The target is a DUF4160 domain-containing protein from Bacteriovoracaceae.

Target sequence: MPKLYEYKGLVIFFYSNEHEPIHVHAQYGDTEGKIEIVLLMGQIVGLKYERVTGRKSLNRSKRLQFEKLVKVLADEIVQSWINYFVLHKKIITKKIDLKL

Starting minibinder sequence: MKMEFKVFKDSGKRIFAYALVTLDNGKRYVFLFNAVRTRGDRFSLVVQLFKLKDGDEVVPAQPSMVIDNIDRSKIVETAKEIARETIEKILAQ

Predicted structure:
């Protein structure tokens, strides 16, 4: 499970067996959510939050933090996805200490 | 040119795949293919292109396209054709 970011108890990560278009996951304790990064015409045009089947949903505060993180980091997350799944490069986890 | 094509998921509702294309001059491109069933055995195929630059930099590129009403049995063939044709157009410039 490659971890991309850690932020105040949120862990942002990929599943190594990802089966869907570019998705990134976040967990906080026993809660989890995912965001699809939507591309159109070579641009990121949307972020779609979804619950993860069989997992408790992030509470509202953690969901908002997750959405803000992905919005800021979306280009980097897409790069990480390609590097990991297509180019088989390792992910180096970044600890985020930024105020959102 | 060399092409690596891999299917990540092949289910009744979705096929997700990529093509990694390496040109003779060392330039590399990634195609992502996301095919979703729309009706019966008909699928809609979304194609997204990325250019690989120096280091770990990956940038979205054109063309990006949606092809509708593809038979399930033709999706992989169509995806490979799109990748090949797109690269040939890039090389003709």
């Amino acid at each position: 499970m490659p971890k991309l970011y850690e932020y105040k108890g949120l862990v942002i990560f990929f599943y190594s067996n990802e089966h869907e278009p570019i998705h990134v996951h976040a967990q906080y304790g026993d809660t989890e959510g995912k965001i699809e990064i939507v591309l159109l015409m070579g641009q990121i045009v949307g972020l779609k939050y979804e619950r993860v089947t069989g997992r408790k949903s992030l509470n509202r505060s953690k969901r908002l933090q997750f959405e803000k993180l992905v919005k800021v980091l979306a280009d980097e997350i897409v790069q990480s996805w390609i590097n990991y799944f297509v180019l088989h490069k390792k992910i180096i986890t970044k600890k985020i200490d930024l105020k959102l | 040119m060399k092409m690596e094509f891999k299917v990540f998921k092949d289910s009744g509702k979705r096929i997700f795949a990529y093509a990694l294309v390496t040109l003779d001059n060392g330039k590399r491109y990634v195609f992502l293919f996301n095919a979703v069933r729309t009706r019966g055995d008909r699928f809609s195929l979304v194609v997204q292109l990325f250019k690989l630059k120096d280091g770990d930099e990956v940038v979205p590129a054109q063309p990006s396209m949606v092809i509708d009403n593809i038979d399930r049995s033709k999706i992989v063939e169509t995806a490979k054709e799109i990748a090949r044709e797109t690269i040939e157009k890039i090389l003709a410039q």

All structures and changes in binding described here are computational predictions, not experimental observations.

## Step 1: Val58

With valine 58 mutated to tyrosine, the binder is predicted to bind the target less avidly. The backbone hydrogen bond to target Gln79 survives, but the ring reaches target Leu87, which binder Leu52 stops touching. Binder Asp56 also loses its backbone hydrogen bond to target Asn83, so the added bulk probably disturbs its neighbours. The parent sequence, meaning the best design so far, stays unchanged.

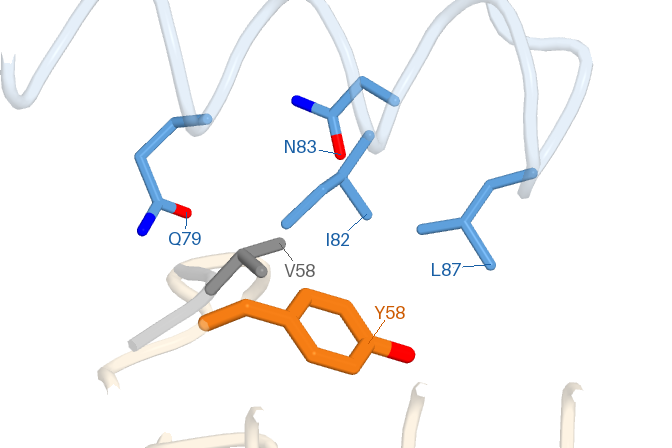
Valine 58 to tyrosine near target Gln79, Ile82 and Leu87, with the old side chain gray, the new one orange and target residues blue. Only one of the repeated predictions is pictured each time, with dashes for its possible hydrogen bonds; a bond that most other predictions lack is treated as absent in the text.

## Step 2: Asp56

The binder is modified by mutating aspartate 56 to leucine, and its predicted affinity falls. Aspartate forms a salt bridge with target Lys89 and a backbone hydrogen bond to target Asn83. Leucine merely rests against Lys89, apparently a poor substitute for charge pairing, and is discarded.

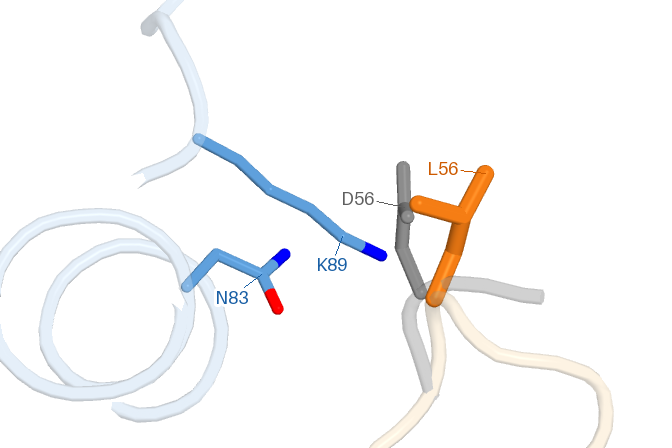
Aspartate 56 to leucine, beside target Asn83 and Lys89.

## Step 3: Gln48 and Phe50

Following mutation of glutamine 48 to histidine and phenylalanine 50 to tryptophan, the modelled binding is weaker. Both positions still touch target Leu39, and position 50 still meets target Val78 and Ile82. These unchanged contacts do not explain the loss. Neither mutation is kept.

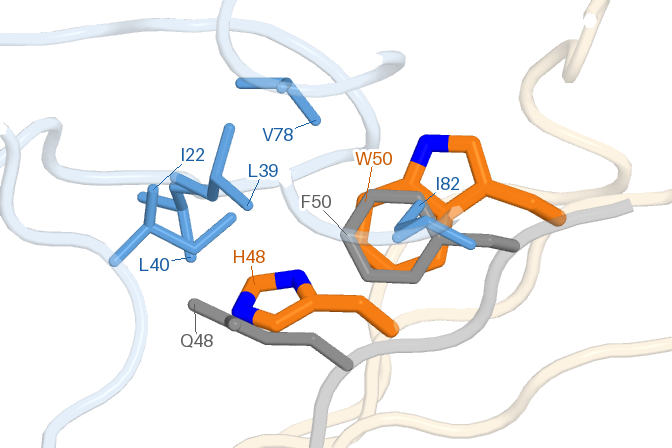
Glutamine 48 to histidine and phenylalanine 50 to tryptophan, near target Leu39, Val78 and Ile82.

## Step 4: Arg28 and Leu32

According to the prediction, mutating arginine 28 to valine and leucine 32 to tryptophan makes the binder far worse at holding the target. Valine removes a positive charge near target Lys89, which should ease repulsion. Tryptophan gives up target Ile82 for Pro21 and Leu39, while binder Phe16, Phe50 and Val58 all lose some packing. Crowding by the large ring is plausible, though not tested alone. The pair is dropped.

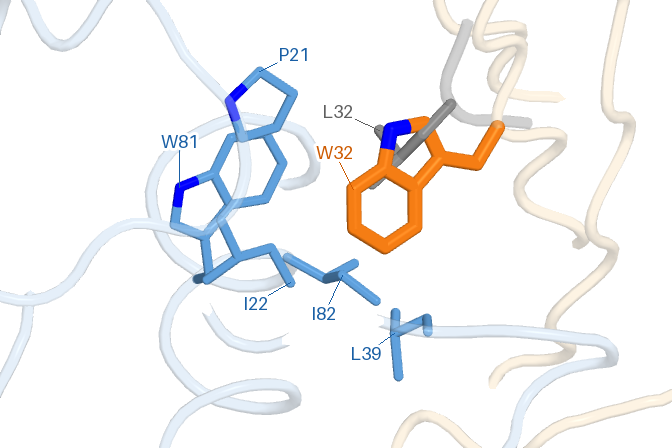
Leucine 32 to tryptophan, among target Pro21, Ile22, Leu39, Trp81 and Ile82.

## Step 5: Leu52 and Pro60

With leucine 52 changed to phenylalanine and proline 60 to alanine, the binder is expected to bind less avidly. The positions keep their respective target partners, Leu87 and Gly42. However, binder Leu20 loses target Leu87, binder Val30 loses target Ile82, and the backbone hydrogen bond of binder Asp56 moves from target Asn83 to Gln79. The cost may lie in this rearrangement. The parent sequence stands.

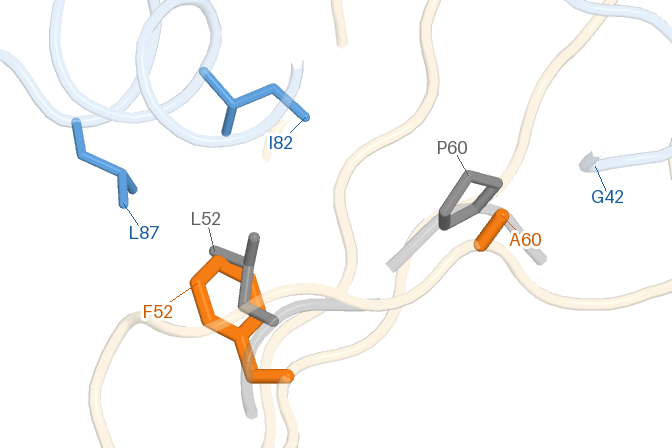
Leucine 52 to phenylalanine and proline 60 to alanine, with target Gly42, Ile82 and Leu87.

## Step 6: Lys9 and Leu32

The mutations are lysine 9 to arginine and leucine 32 to valine, and computed affinity falls. Arginine touches target Glu20 but lacks lysine's salt bridge to it and packing against target His19. Leucine spans target Ile22, Trp81 and Ile82, whereas the shorter valine only grazes Ile82. Either loss could matter, and neither mutation is retained.

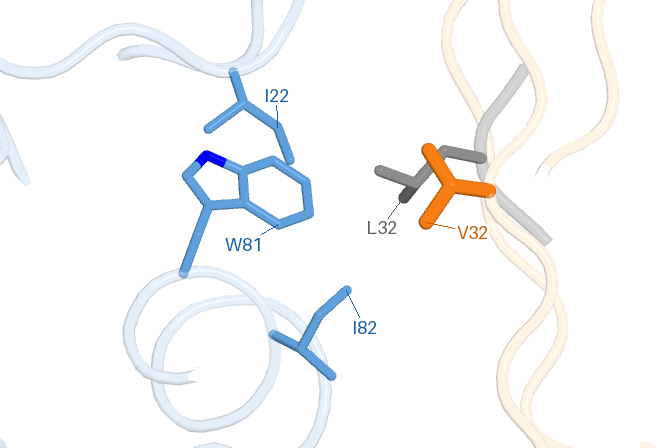
Leucine 32 to valine, facing target Ile22, Trp81 and Ile82.

## Step 7: Leu20 and Phe50

Following mutation of leucine 20 to lysine and phenylalanine 50 to isoleucine, predicted binding is far weaker. In the parent sequence, Leu20 meets target Leu87, and Phe50 covers target Leu39, Val78 and Ile82. The variant cannot be placed reliably, so its contacts are unknown. A new charge and a smaller side chain may both suit this hydrophobic surface poorly. Both are discarded.

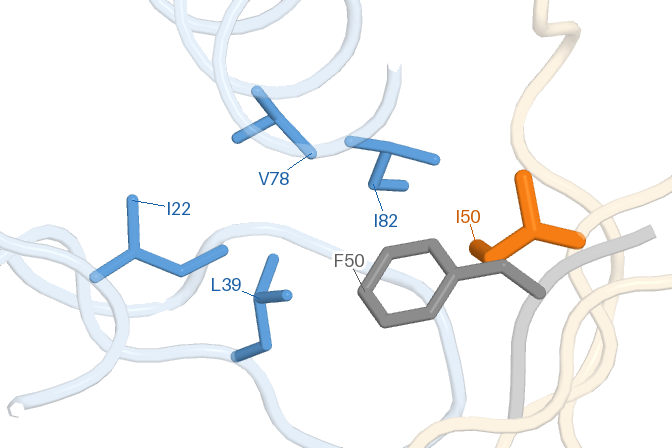
Phenylalanine 50 to isoleucine, with target Ile22, Leu39, Val78 and Ile82.

## Step 8: Phe16 and Asn34

According to the prediction, changing phenylalanine 16 to tyrosine and asparagine 34 to alanine loosens the binder's hold. Tyrosine keeps target Glu20 and Pro21 but loses His19 and Trp81, and alanine gives up a faint contact with Pro21. Binder Phe8 now reaches that proline, seemingly without making up the difference. The parent sequence is unchanged.

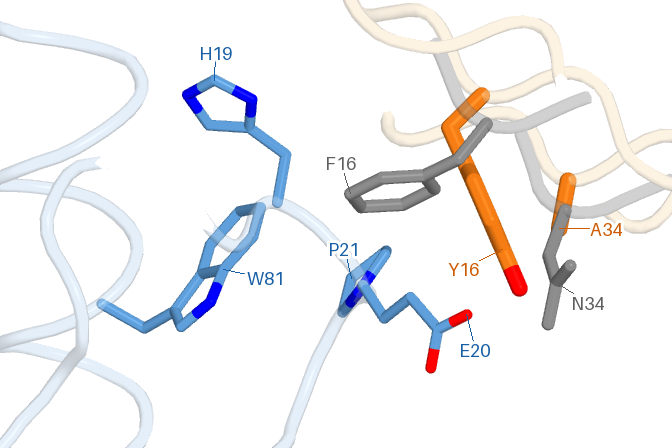
Phenylalanine 16 to tyrosine and asparagine 34 to alanine, near target His19, Glu20, Pro21 and Trp81.

## Step 9: Val30 and Asp56

With valine 30 mutated to glutamate and aspartate 56 to leucine, the binder is predicted to bind far less avidly. No trustworthy bound arrangement emerges. Leucine 56 alone costs the salt bridge to target Lys89 in step 2. The larger drop here suggests an added penalty for placing a carboxylate where valine lies against target Ile82 and Val86. Neither goes forward.

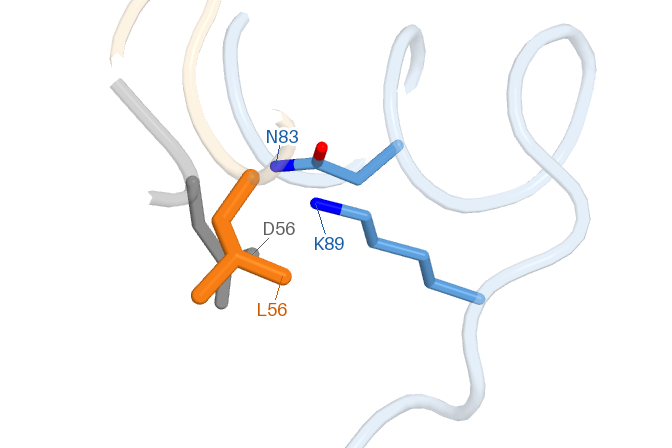
Aspartate 56 to leucine near target Asn83 and Lys89, with the variant superimposed on the parent's pose.

## Step 10: Phe8 and Leu32

The binder is modified by mutating phenylalanine 8 to methionine and leucine 32 to methionine, and its predicted affinity holds about steady. Met8 still touches target Trp81 and Phe85, and Met32 still touches target Ile22, Trp81 and Ile82. Flexible, nonpolar methionine probably adapts to both spaces. Elsewhere, binder Arg14 gains a salt bridge to target Glu36, and binder Phe16 loses target Glu20. Without a clear gain, the parent sequence stays.

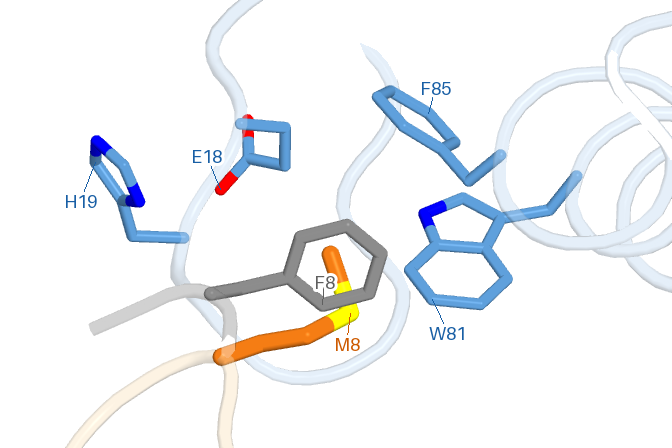
Phenylalanine 8 to methionine, beside target His19, Trp81 and Phe85.

## Step 11: Tyr18 and Asp56

Following mutation of tyrosine 18 to serine and aspartate 56 to histidine, the binder is expected to bind more weakly. Serine hardly reaches target Val86, against which the ring normally rests. Histidine hydrogen bonds to target Lys89 in place of the salt bridge, and binder Val58 loses its backbone bond to target Gln79. Lost packing and lost charge may both contribute, and the pair is set aside.

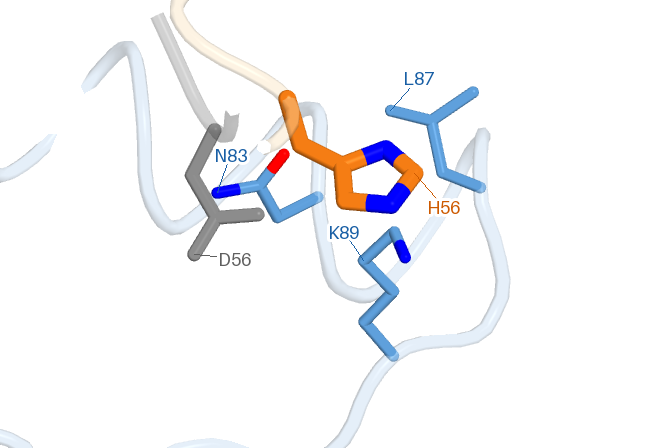
Aspartate 56 to histidine, with target Asn83, Leu87 and Lys89.

## Step 12: Val58

According to the prediction, mutating valine 58 to glutamate makes the binder much worse at holding the target. Packing against target Ile82 disappears, along with the backbone hydrogen bonds from this position to target Gln79 and from binder Asp56 to target Asn83. A charge that prefers water probably unseats this strand from the target helix. Valine stays.

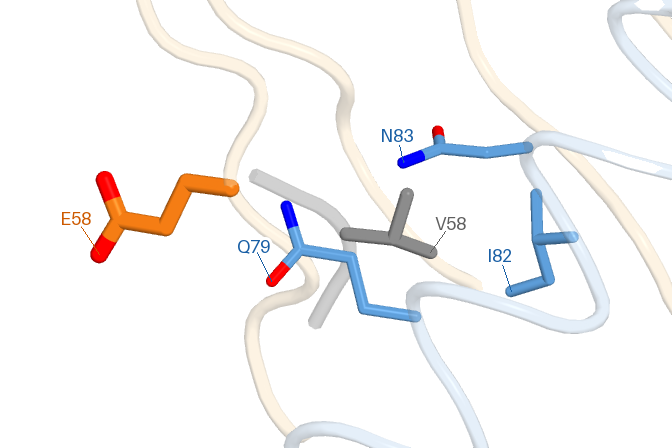
Valine 58 to glutamate, facing target Gln79, Ile82 and Asn83.

## Step 13: Arg14

With arginine 14 changed to lysine, the binder is predicted to bind much as before. Arginine only brushes target Glu20 and Pro21. Lysine forms a salt bridge with Glu20, but binder Lys9 loses its own, so the target's carboxylate seems simply to swap partners. The mutation is not kept.

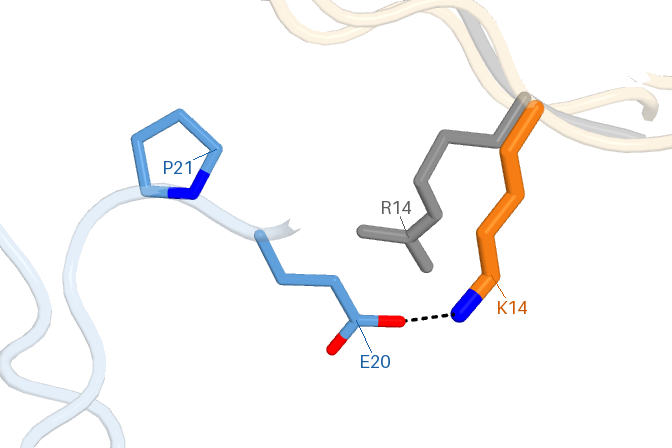
Arginine 14 to lysine, near target Glu20 and Pro21.

## Step 14: Gln48

The mutation is glutamine 48 to asparagine, and computed affinity rises. Glutamine only leans against target Leu39. Asparagine keeps that contact and adds hydrogen bonds to the target backbone at Leu39, Met41 and Gly42, while binder Arg14 pairs with target Glu36. The shorter side chain probably holds the same amide group at a better distance from the backbone. Asn48 enters the parent sequence.

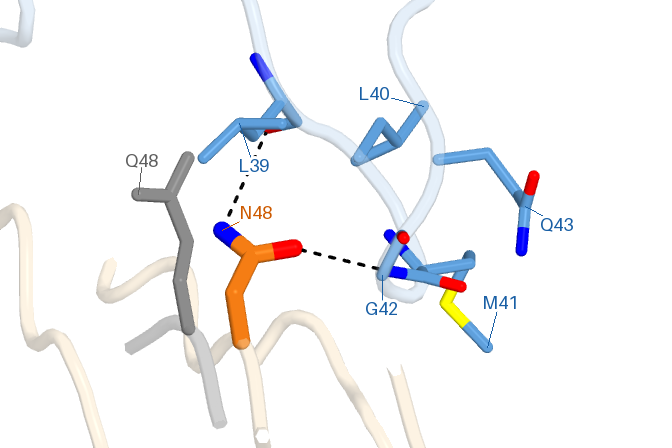
Glutamine 48 to asparagine, alongside target Leu39, Met41 and Gly42.

## Step 15: Val46 and Pro63

Following mutation of valine 46 to asparagine and proline 63 to glycine, the modelled binding is stronger. Valine scarcely reaches the target, whereas asparagine hydrogen bonds to the backbone of target Leu39 and lies against Leu40. Position 63 makes no lasting contact in either form, and nearby binder Pro60 and Gln62 lose theirs with target Gly42 and Met41. The new hydrogen bond may explain the gain, but a freer loop could also help. Both mutations are carried forward.

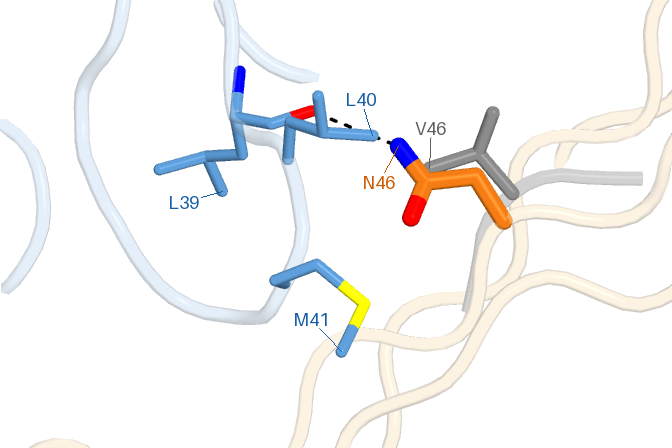
Valine 46 to asparagine, beside target Leu39, Leu40 and Met41.

## Step 16: Phe8 and Val58

According to the prediction, mutating phenylalanine 8 to glycine and valine 58 to alanine makes the binder better at holding the target. Glycine gives up the ring's packing, by now against target His19 and Trp81. Alanine sheds side-chain contacts with target Gln79 and Ile82 but keeps the backbone bond to Gln79. Meanwhile, binder Lys6 touches target His19, binder Tyr18 hydrogen bonds to it, and binder Phe16 reaches target His23. Removing bulk may let the surfaces settle differently, though neither mutation can be credited alone. Both join the parent sequence.

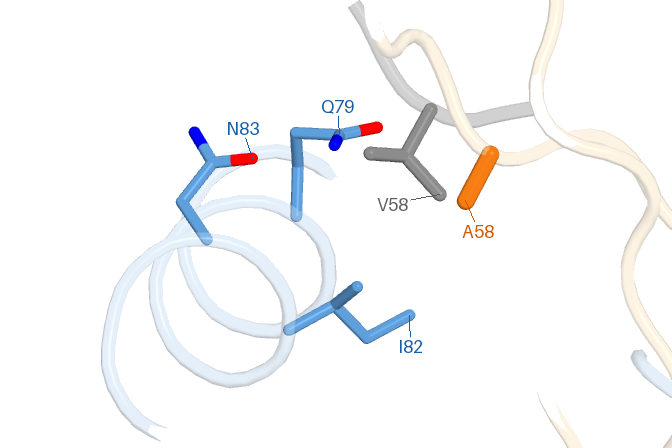
Valine 58 to alanine, facing target Gln79, Ile82 and Asn83.

## Step 17: Gly8 and Phe16

With glycine 8 changed to serine and phenylalanine 16 to histidine, the binder is expected to bind less avidly. Serine gains hydrogen bonds with target His19, but binder Tyr18 loses its hold on that residue. Position 16 no longer reaches target His23, and the salt bridge from binder Arg14 to target Glu36 breaks. The new bonds apparently do not repay these losses, and neither mutation is kept.

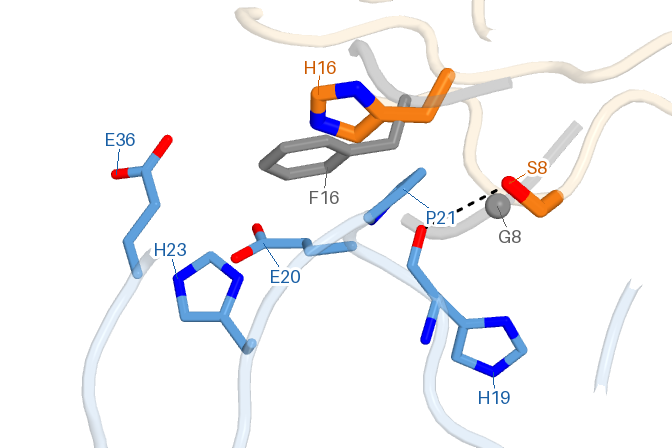
Glycine 8 to serine and phenylalanine 16 to histidine, near target His19, Glu20, Pro21 and His23.

## Step 18: Phe16 and Phe50

The binder is modified by mutating phenylalanine 16 to tyrosine and phenylalanine 50 to alanine, and its predicted affinity falls sharply. Tyrosine keeps the ring's contacts and hydrogen bonds to target Glu36, while binder Asn34 loses its bond there. Alanine abandons target Leu39 and Gly42 and only skims Ile82. A hydrophobic gap at position 50 is a likely cause, although tyrosine 16 also appears in the unfavorable step 8. Both are discarded.

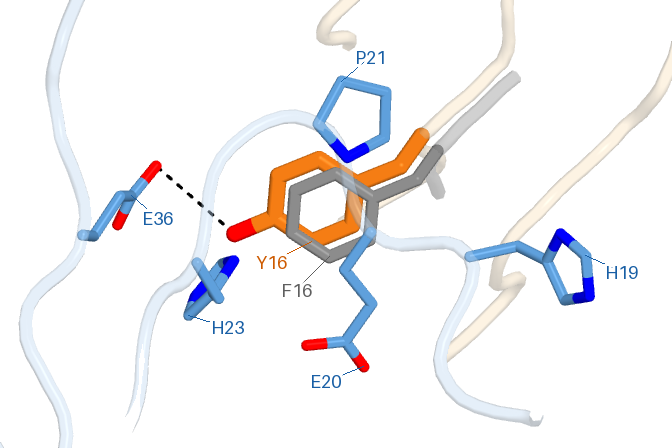
Phenylalanine 16 to tyrosine, with target Glu20, Pro21, His23 and Glu36.

## What the target wants

The best design comes from step 16 and is predicted to bind far better than the starting one. It carries Gly8, Asn46, Asn48, Ala58 and Gly63.

Final sequence: MKMEFKVGKDSGKRIFAYALVTLDNGKRYVFLFNAVRTRGDRFSLNVNLFKLKDGDEAVPAQGSMVIDNIDRSKIVETAKEIARETIEKILAQ

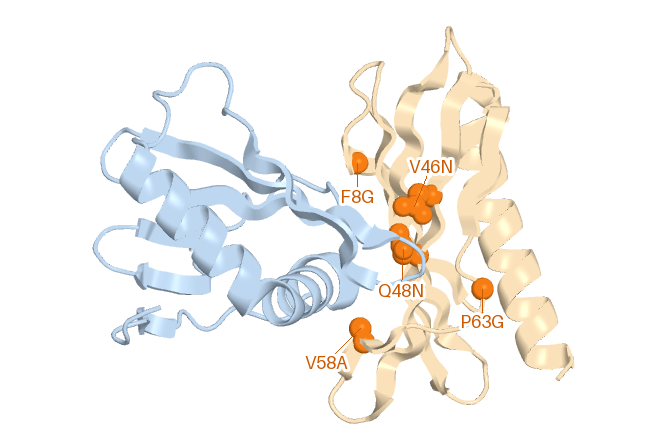
The whole final complex, with the target pale blue, the binder pale orange and side chains that differ from the start as orange spheres.

The predictions favor a hydrophobic centre on the binder's sheet. Binder Leu20, Val30 and Leu52 cover target Ile82, Val86 and Leu87. Position 32 suits a medium nonpolar side chain against target Ile22. Aromatic rings flank this centre: Phe50 on target Leu39, Phe16 on target Pro21 and His23, and Tyr18 on target His19, Trp81, Phe85 and Val86.

At the edges, they favor short polar side chains: asparagine at binder position 48, and probably 46, for the target backbone between Leu39 and Gly42, and aspartate at 56 for target Lys89. Small residues at binder positions 8 and 58 are favored together, with the backbone bond from 58 to target Gln79 intact.

They disfavor tyrosine or glutamate at binder position 58 and loss of the negative charge at 56. Less certainly, because the mutations come in pairs, they also disfavor charges at 20 or 30, shrinking the side chains at 18, 32 or 50, and tryptophan at 32 or 50.